# Mutating a nanobody against a DUF2316 protein

The target is a DUF2316 family protein from Lactobacillaceae.

Target sequence: MSLNFLERKRTSKELKSNFELLGKSSKEVAVALGTNEDKINDILNLKNAKMEDPWILKNYMDTEIRKNGKEPIKYSKLVGNHENYYFLDIDYINGKKIE

Starting nanobody, numbered sequentially: QVQLVESGGGSVQPGGSLRLSCVVSGYTFGGLRIGWFRQVPGKGLEWVSGIGGSGGKTYYADSVKGRFTISQDNAKNTVYLQMNSLKPEDTAMYYCAAEYAFFPSGGEYEYWGKGTQVTVSS

Folding the sequences together gives this model.
């Protein structure tokens, strides 16, 4: 079992915890991000998703959670400015839509 | 379950060329970073080259820069390693490997092929 696998499992739990804190349905989130519920579920499990998709979902949830007067649950690996990670397409993330 | 299958190995003379292929199955290509590694018997694994990200950014070890080119064909779920100007020192078992690259990780690649032998000798 690789370190990356353990980090992905932890990050999936963190995404799901924030998704629950968000209080919106997967359908509502899918509409907001221009995608479908299956894609949102895939991203929450860190499967069948582009490298950028978890960052788009995280950024959306962080913004909406704070709009409701709450603080997002901290992430262990989806931290810092995504612009600092060479493997990410920054323009895609800044588009705020999941294809 | 991600599966990786290498092909294209063989024997060539110094100065020759080979093209290795790595076919990826069982997963969506967009979330994986793919790397090539090589191993001479009795020595450790050496990272050779990598490709990943939506832009298909490529990376090379200093020992192969200018001679090897990594590329991908997303329609075929295949990563290629074009190896030119081969030297006897390039003789090794070549492995492709994959990991999810959603964030920086300190771990090694999670999925590995069985390898393809490259032999460079006269």
């Amino acid at each position: 079992m690789s370190l990356n696998f353990l980090e992905r499992k932890r990050t999936s739990k963190e995404l799901k915890s924030n998704f629950e804190l968000l209080g919106k349905s997967s359908k509502e989130v899918a509409v907001a991000l221009g995608t479908n519920e299956d894609k949102i579920n895939d991203i929450l499990n860190l499967k069948n998703a582009k490298m950028e998709d978890p960052w788009i979902l995280k950024n959306y949830m962080d913004t909406e959670i704070r709009k409701n007067g709450k603080e997002p649950i901290k992430y262990s690996k989806l931290v810092g400015n995504h612009e600092n990670y060479y493997f990410l397409d920054i323009d895609y993330i800044n588009g705020k839509k999941i294809e | 379950q991600v599966q990786l299958v290498e092909s294209g190995g063989g024997s060539v003379q110094p100065g020759g060329s080979l093209r290795l292929s790595c076919v990826v199955s069982g997963y969506t290509f967009g979330g994986l970073r793919i790397g090539w590694f090589r191993q001479v018997p009795g020595k450790g694994l050496e990272w050779v080259s990598g490709i990943g990200g939506s832009g298909g950014k490529t990376y090379y070890a200093d020992s192969v820069k200018g001679r090897f080119t990594i590329s991908q064909d997303n329609a075929k779920n295949t990563v290629y390693l074009q190896m030119n100007s081969l030297k006897p020192e390039d003789t090794a078992m070549y492995y492709c490997a994959a990991e999810y690259a959603f964030f920086p990780s300190g771990g090694e690649y999670e999925y590995w092929g069985k390898g393809t032998q490259v032999t460079v000798s006269s």

All structures are computed, and each effect comes from comparing predicted interfaces rather than from measurement.

## 1. G31→A and E110→I

What happens when two nanobody positions become more hydrophobic? G31 in CDR1 shares a backbone hydrogen bond with target A49, while E110 in CDR3 touches target S2 and forms a salt bridge with target R8.

The pair is expected to reduce affinity, so the starting design remains the baseline. No reliable pose emerges. Isoleucine cannot form the salt bridge, but either mutation could be responsible.

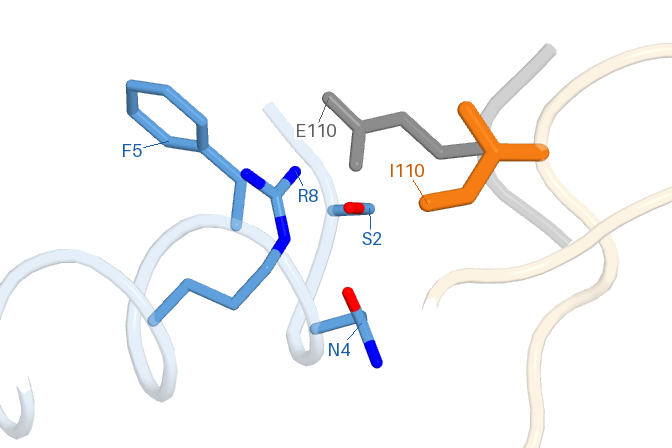
E110→I near target S2, N4, F5 and R8, with the old side chain gray, the new one orange and target residues blue. Dashes in these pictures mark polar contacts in a single prediction; the text counts only contacts that most of the models share.

## 2. F102→V

Can valine stand in for phenylalanine? F102 in CDR3 lies against target R8, L46, A49, K50, M51 and P54, and its backbone hydrogen-bonds to target W55.

The predicted loss is large, and the mutant cannot be placed with confidence. Valine is probably too short to fill the space among these residues.

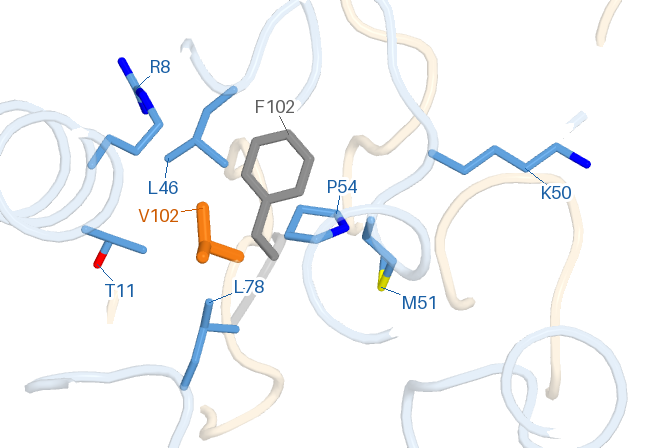
F102→V among target R8, L46, K50, M51 and P54.

## 3. F103→E and P104→V

What if the next two CDR3 residues lose their rings? F103 contacts target E7, R8, T11, K77 and L78. P104 rests on target Y85 and F87, with a backbone hydrogen bond to target K77.

Affinity is expected to fall sharply, and the pose is uncertain. Glutamate may be repelled by target E7, and removing proline may loosen the loop, but the effects cannot be separated.

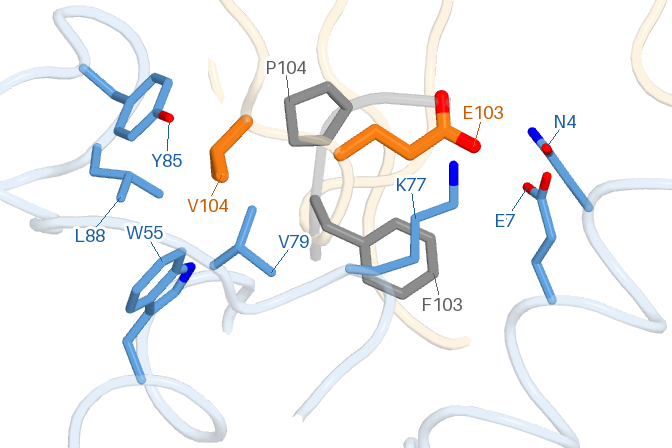
F103→E and P104→V near target E7, K77 and Y85.

## 4. A101→G

What does removing one methyl group do? A101 in CDR3 leans against M51 in a target loop.

This mutation is expected to enhance affinity, and the mutant becomes the baseline. G101 only grazes target M51, F87 and L88. Nanobody Y27 and T28 gain hydrogen bonds to the backbones of target L46 and N48, while nanobody G31 and R33 lose theirs to target A49 and Y86. Glycine may let the binding loops settle more favorably.

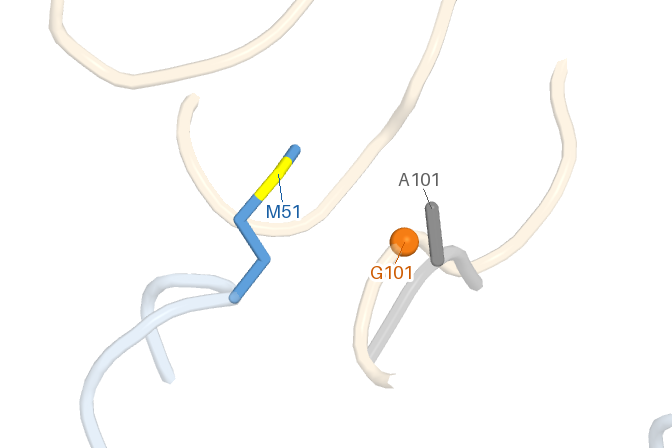
A101→G beside target M51.

## 5. G101→L and F102→I

How do two branched side chains fare here? G101 brushes target M51, F87 and L88, while F102 contacts target R8, L46, A49, M51 and P54.

They bring a large predicted loss, with no dependable pose. Isoleucine, like valine, may replace the ring poorly, and leucine may add crowding.

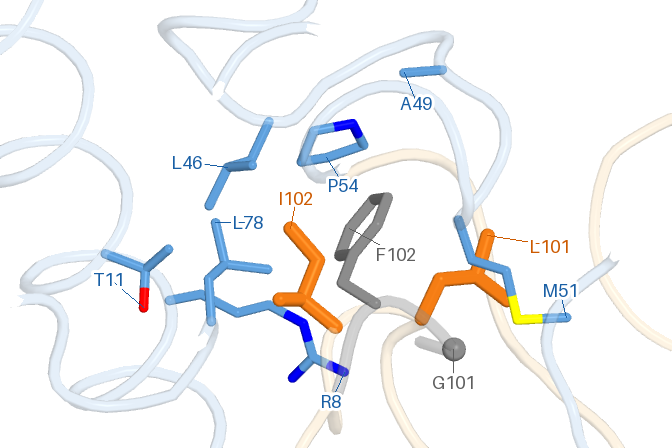
G101→L and F102→I near target R8, L46, M51 and P54.

## 6. G101→M and F102→Y

What about methionine and tyrosine at the same positions? G101 lies lightly against target M51, and F102 sits among target R8, L46 and P54.

The mutant is expected to reduce affinity. M101 contacts target M51, Y86 and F87, and Y102 keeps the ring's contacts while adding a hydrogen bond to the backbone of target A49. However, nanobody Y27 loses its hold on target L46, K47 and N48. The combined bulk may displace CDR1.

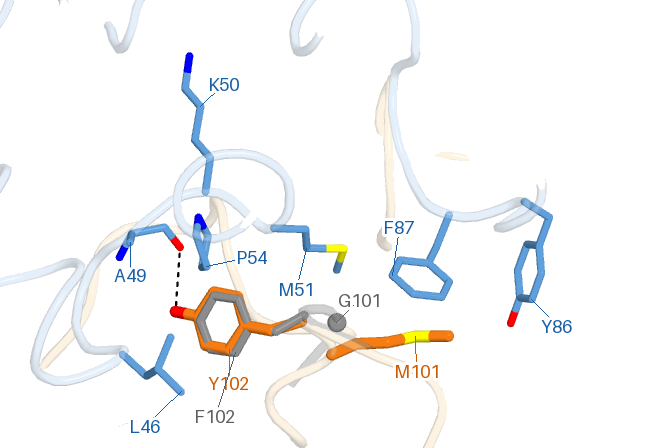
G101→M and F102→Y among target A49, M51, Y86 and F87.

## 7. G101→L and E110→I

Does the interface suit added hydrophobic bulk at two separate CDR3 sites? G101 skims target M51, F87 and L88. E110 hydrogen-bonds to target S2 and pairs with target R8.

A large loss is predicted, and no clear pose forms. Crowding at 101 and the missing charge at 110 are both plausible causes.

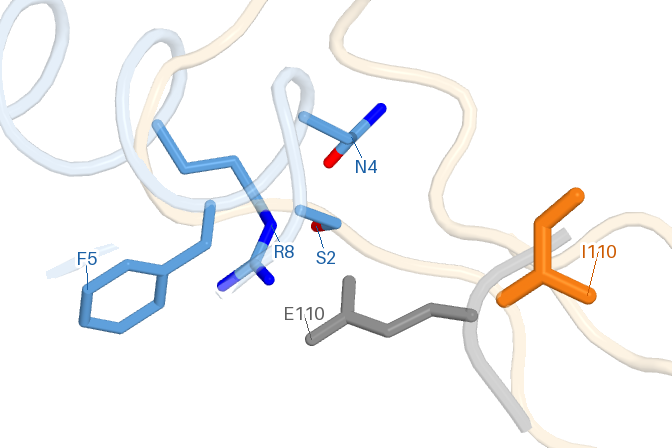
E110→I near target S2, N4, F5 and R8, with the mutant laid onto the earlier design's pose.

## 8. F29→L and S105→G

What follows from trimming a residue in each of two loops? F29 in CDR1 has no consistent target contact. S105 in CDR3 touches N4 and hydrogen-bonds to E7, both in a target helix.

The result is a predicted gain, and both mutations join G101 in the baseline. L29 still lacks steady contact, and G105 only brushes target Y86. Nanobody T28 now bonds to target N48 through its own backbone, while nanobody R33 and Y59 lose packing against target F87 and Y86. These contacts do not explain the gain, and neither mutation can be credited alone.

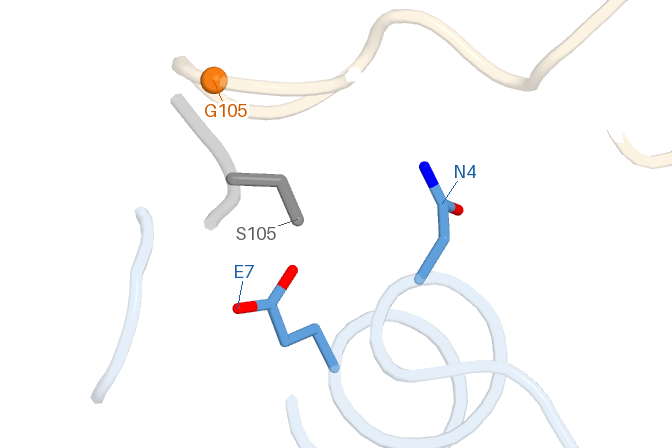
S105→G beside target N4 and E7.

## 9. P104→S

Can serine take proline's place? P104 rests against the aromatic rings of target Y85 and F87.

The swap is expected to reduce affinity greatly. S104 keeps contact with Y85 but not F87, and nanobody Y100 loses its backbone hydrogen bond to target N4, although other contacts appear. Proline probably supplies both a nonpolar surface and a restraint on loop shape.

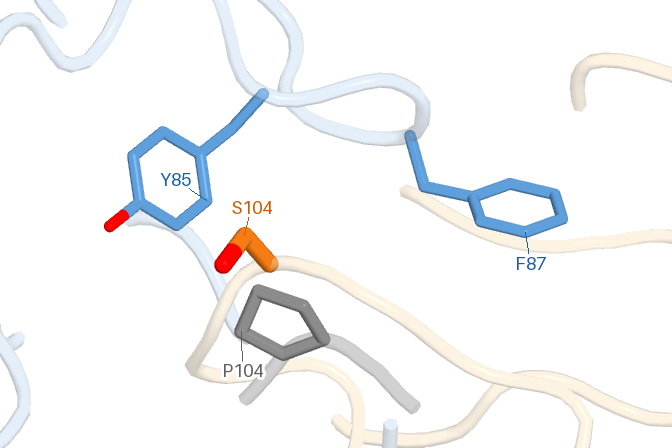
P104→S beside target Y85 and F87.

## 10. E110→S

What if position 110 stays polar but becomes neutral? E110 forms the salt bridge with target R8.

Predicted affinity drops steeply. S110 makes only glancing contact with target S2. The bridge is gone, as is the bond from nanobody Y100 to target N4. This single mutation suggests that glutamate's reach and charge matter opposite the arginine.

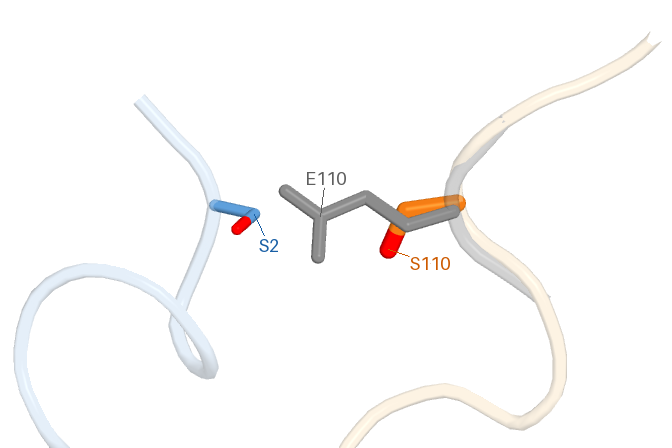
E110→S near target S2, with the old binder laid onto the new pose.

## 11. F103→V

How does a smaller hydrophobic residue behave at 103? F103 spans target E7, R8 and T11 in a helix and target K77 in a loop.

Valine brings a large predicted loss. Of those partners it retains only K77, and nanobody F102 and Y100 lose contacts with target R8 and N4, respectively. The ring probably helps seat CDR3 against the helix.

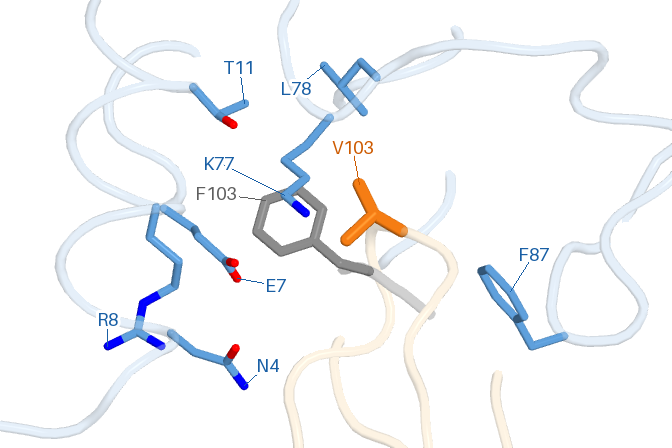
F103→V among target E7, R8, T11 and K77.

## 12. G101→A

What does restoring alanine do in the present baseline? G101 lightly touches target M51 and F87.

The reversal is expected to reduce affinity. A101 presses against M51 again, with no contact changes elsewhere. The contacts do not explain the loss, which may reflect glycine's greater backbone freedom.

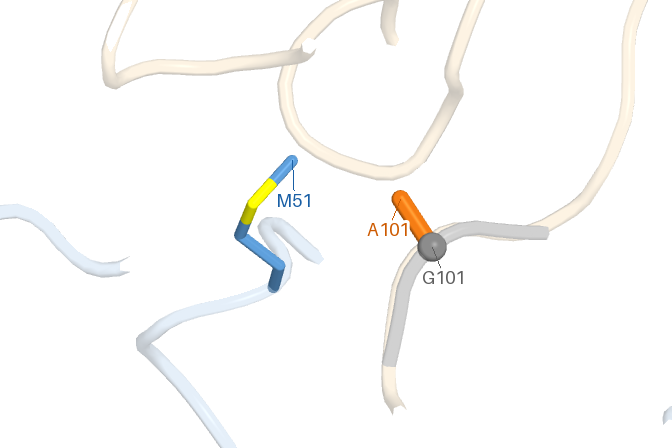
G101→A beside target M51.

## 13. G31→Q and G101→S

Can two glycines take polar side chains? G31 skims target A49, K50 and M51, and G101 skims target M51 and F87.

The predicted loss is large, with no trustworthy pose. Either side chain might crowd the target loop or restrict the nanobody's backbone.

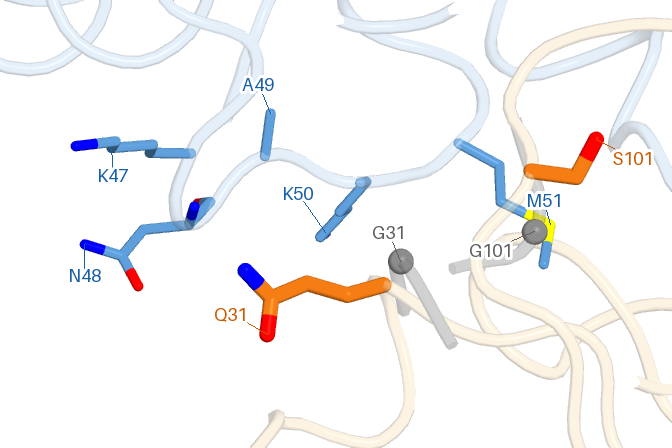
G31→Q and G101→S near target A49, K50 and M51.

## 14. G31→A

What does alanine at 31 do on its own? G31 has faint contact with target A49, K50 and M51.

It is expected to reduce affinity substantially. A31 still grazes A49 and M51, but nanobody Y27 and T28 lose hydrogen bonds to target A49 and N48, respectively. Glycine likely permits the CDR1 shape that supports those bonds. Why the loss was milder alongside E110→I, on the starting baseline, is unclear.

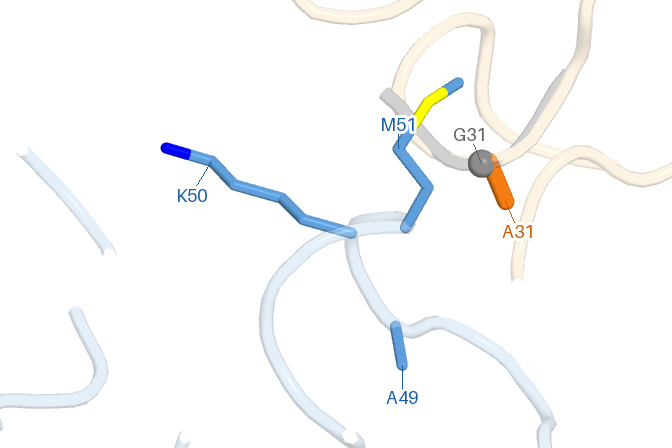
G31→A beside target A49, K50 and M51.

## 15. Y100→N

Can asparagine substitute for tyrosine? Y100 in CDR3 lies against target R8, and its backbone hydrogen-bonds to target N4.

A large predicted loss follows. N100 keeps both contacts, but nanobody Y27 loses hydrogen bonds to the backbones of target L46 and A49. The ring at 100 may therefore help position CDR1.

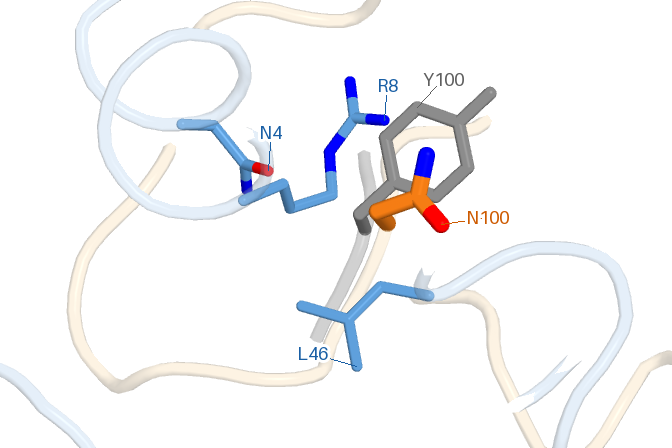
Y100→N near target N4, R8 and L46.

## 16. E108→R

What does reversing a charge at the interface's edge do? E108 in CDR3 just reaches target S2 and L3.

This mutation is expected to reduce affinity sharply. R108 contacts target L3 and N4 and makes a backbone hydrogen bond to N4. Meanwhile, nanobody Y100 loses its own bond to N4, and nanobody F102 loses contact with target R8. Arginine may pull CDR3 away from a more favorable arrangement.

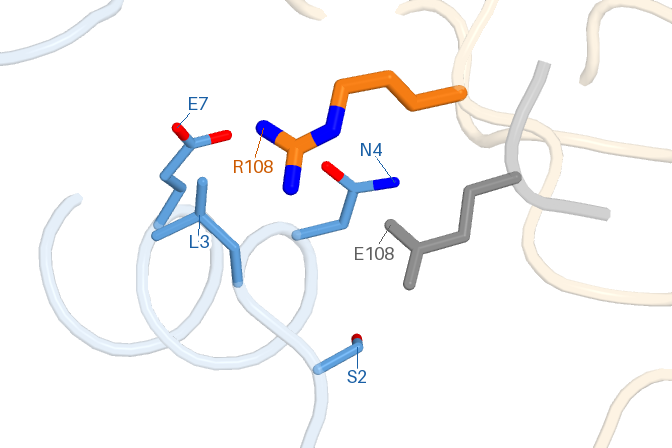
E108→R near target S2, L3, N4 and E7.

## What this target wants from a binder

The best design carries F29→L, A101→G and S105→G, for a large predicted gain over the start.

Final nanobody: QVQLVESGGGSVQPGGSLRLSCVVSGYTLGGLRIGWFRQVPGKGLEWVSGIGGSGGKTYYADSVKGRFTISQDNAKNTVYLQMNSLKPEDTAMYYCAAEYGFFPGGGEYEYWGKGTQVTVSS

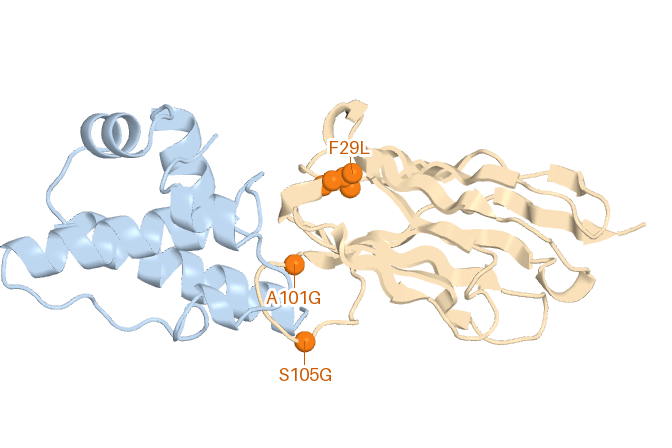
The final complex, with the target pale blue, the binder pale orange and side chains that differ from the start as orange spheres.

The predictions favor a binder with rings at the heart of CDR3. F102 fills the space among target R8, L46, A49, M51 and P54, F103 links the target's helix to its K77, and P104 meets target Y85 and F87. Target R8 also takes an aromatic partner in Y100 and an acidic one in E110. In CDR1, Y27, T28 and the backbone of G30 hydrogen-bond along the target loop from L46 to M51, while S54 in CDR2 bonds to target E52.

Glycine is favored at binder positions 31 and 101, whereas L29 and G105 are supported only as a pair. The predictions argue against smaller replacements for the rings at 100, 102, 103 and 104, against removing the charge at 110, and against arginine at 108. Added contacts can accompany a predicted loss, so judge each mutation by what happens across the whole interface.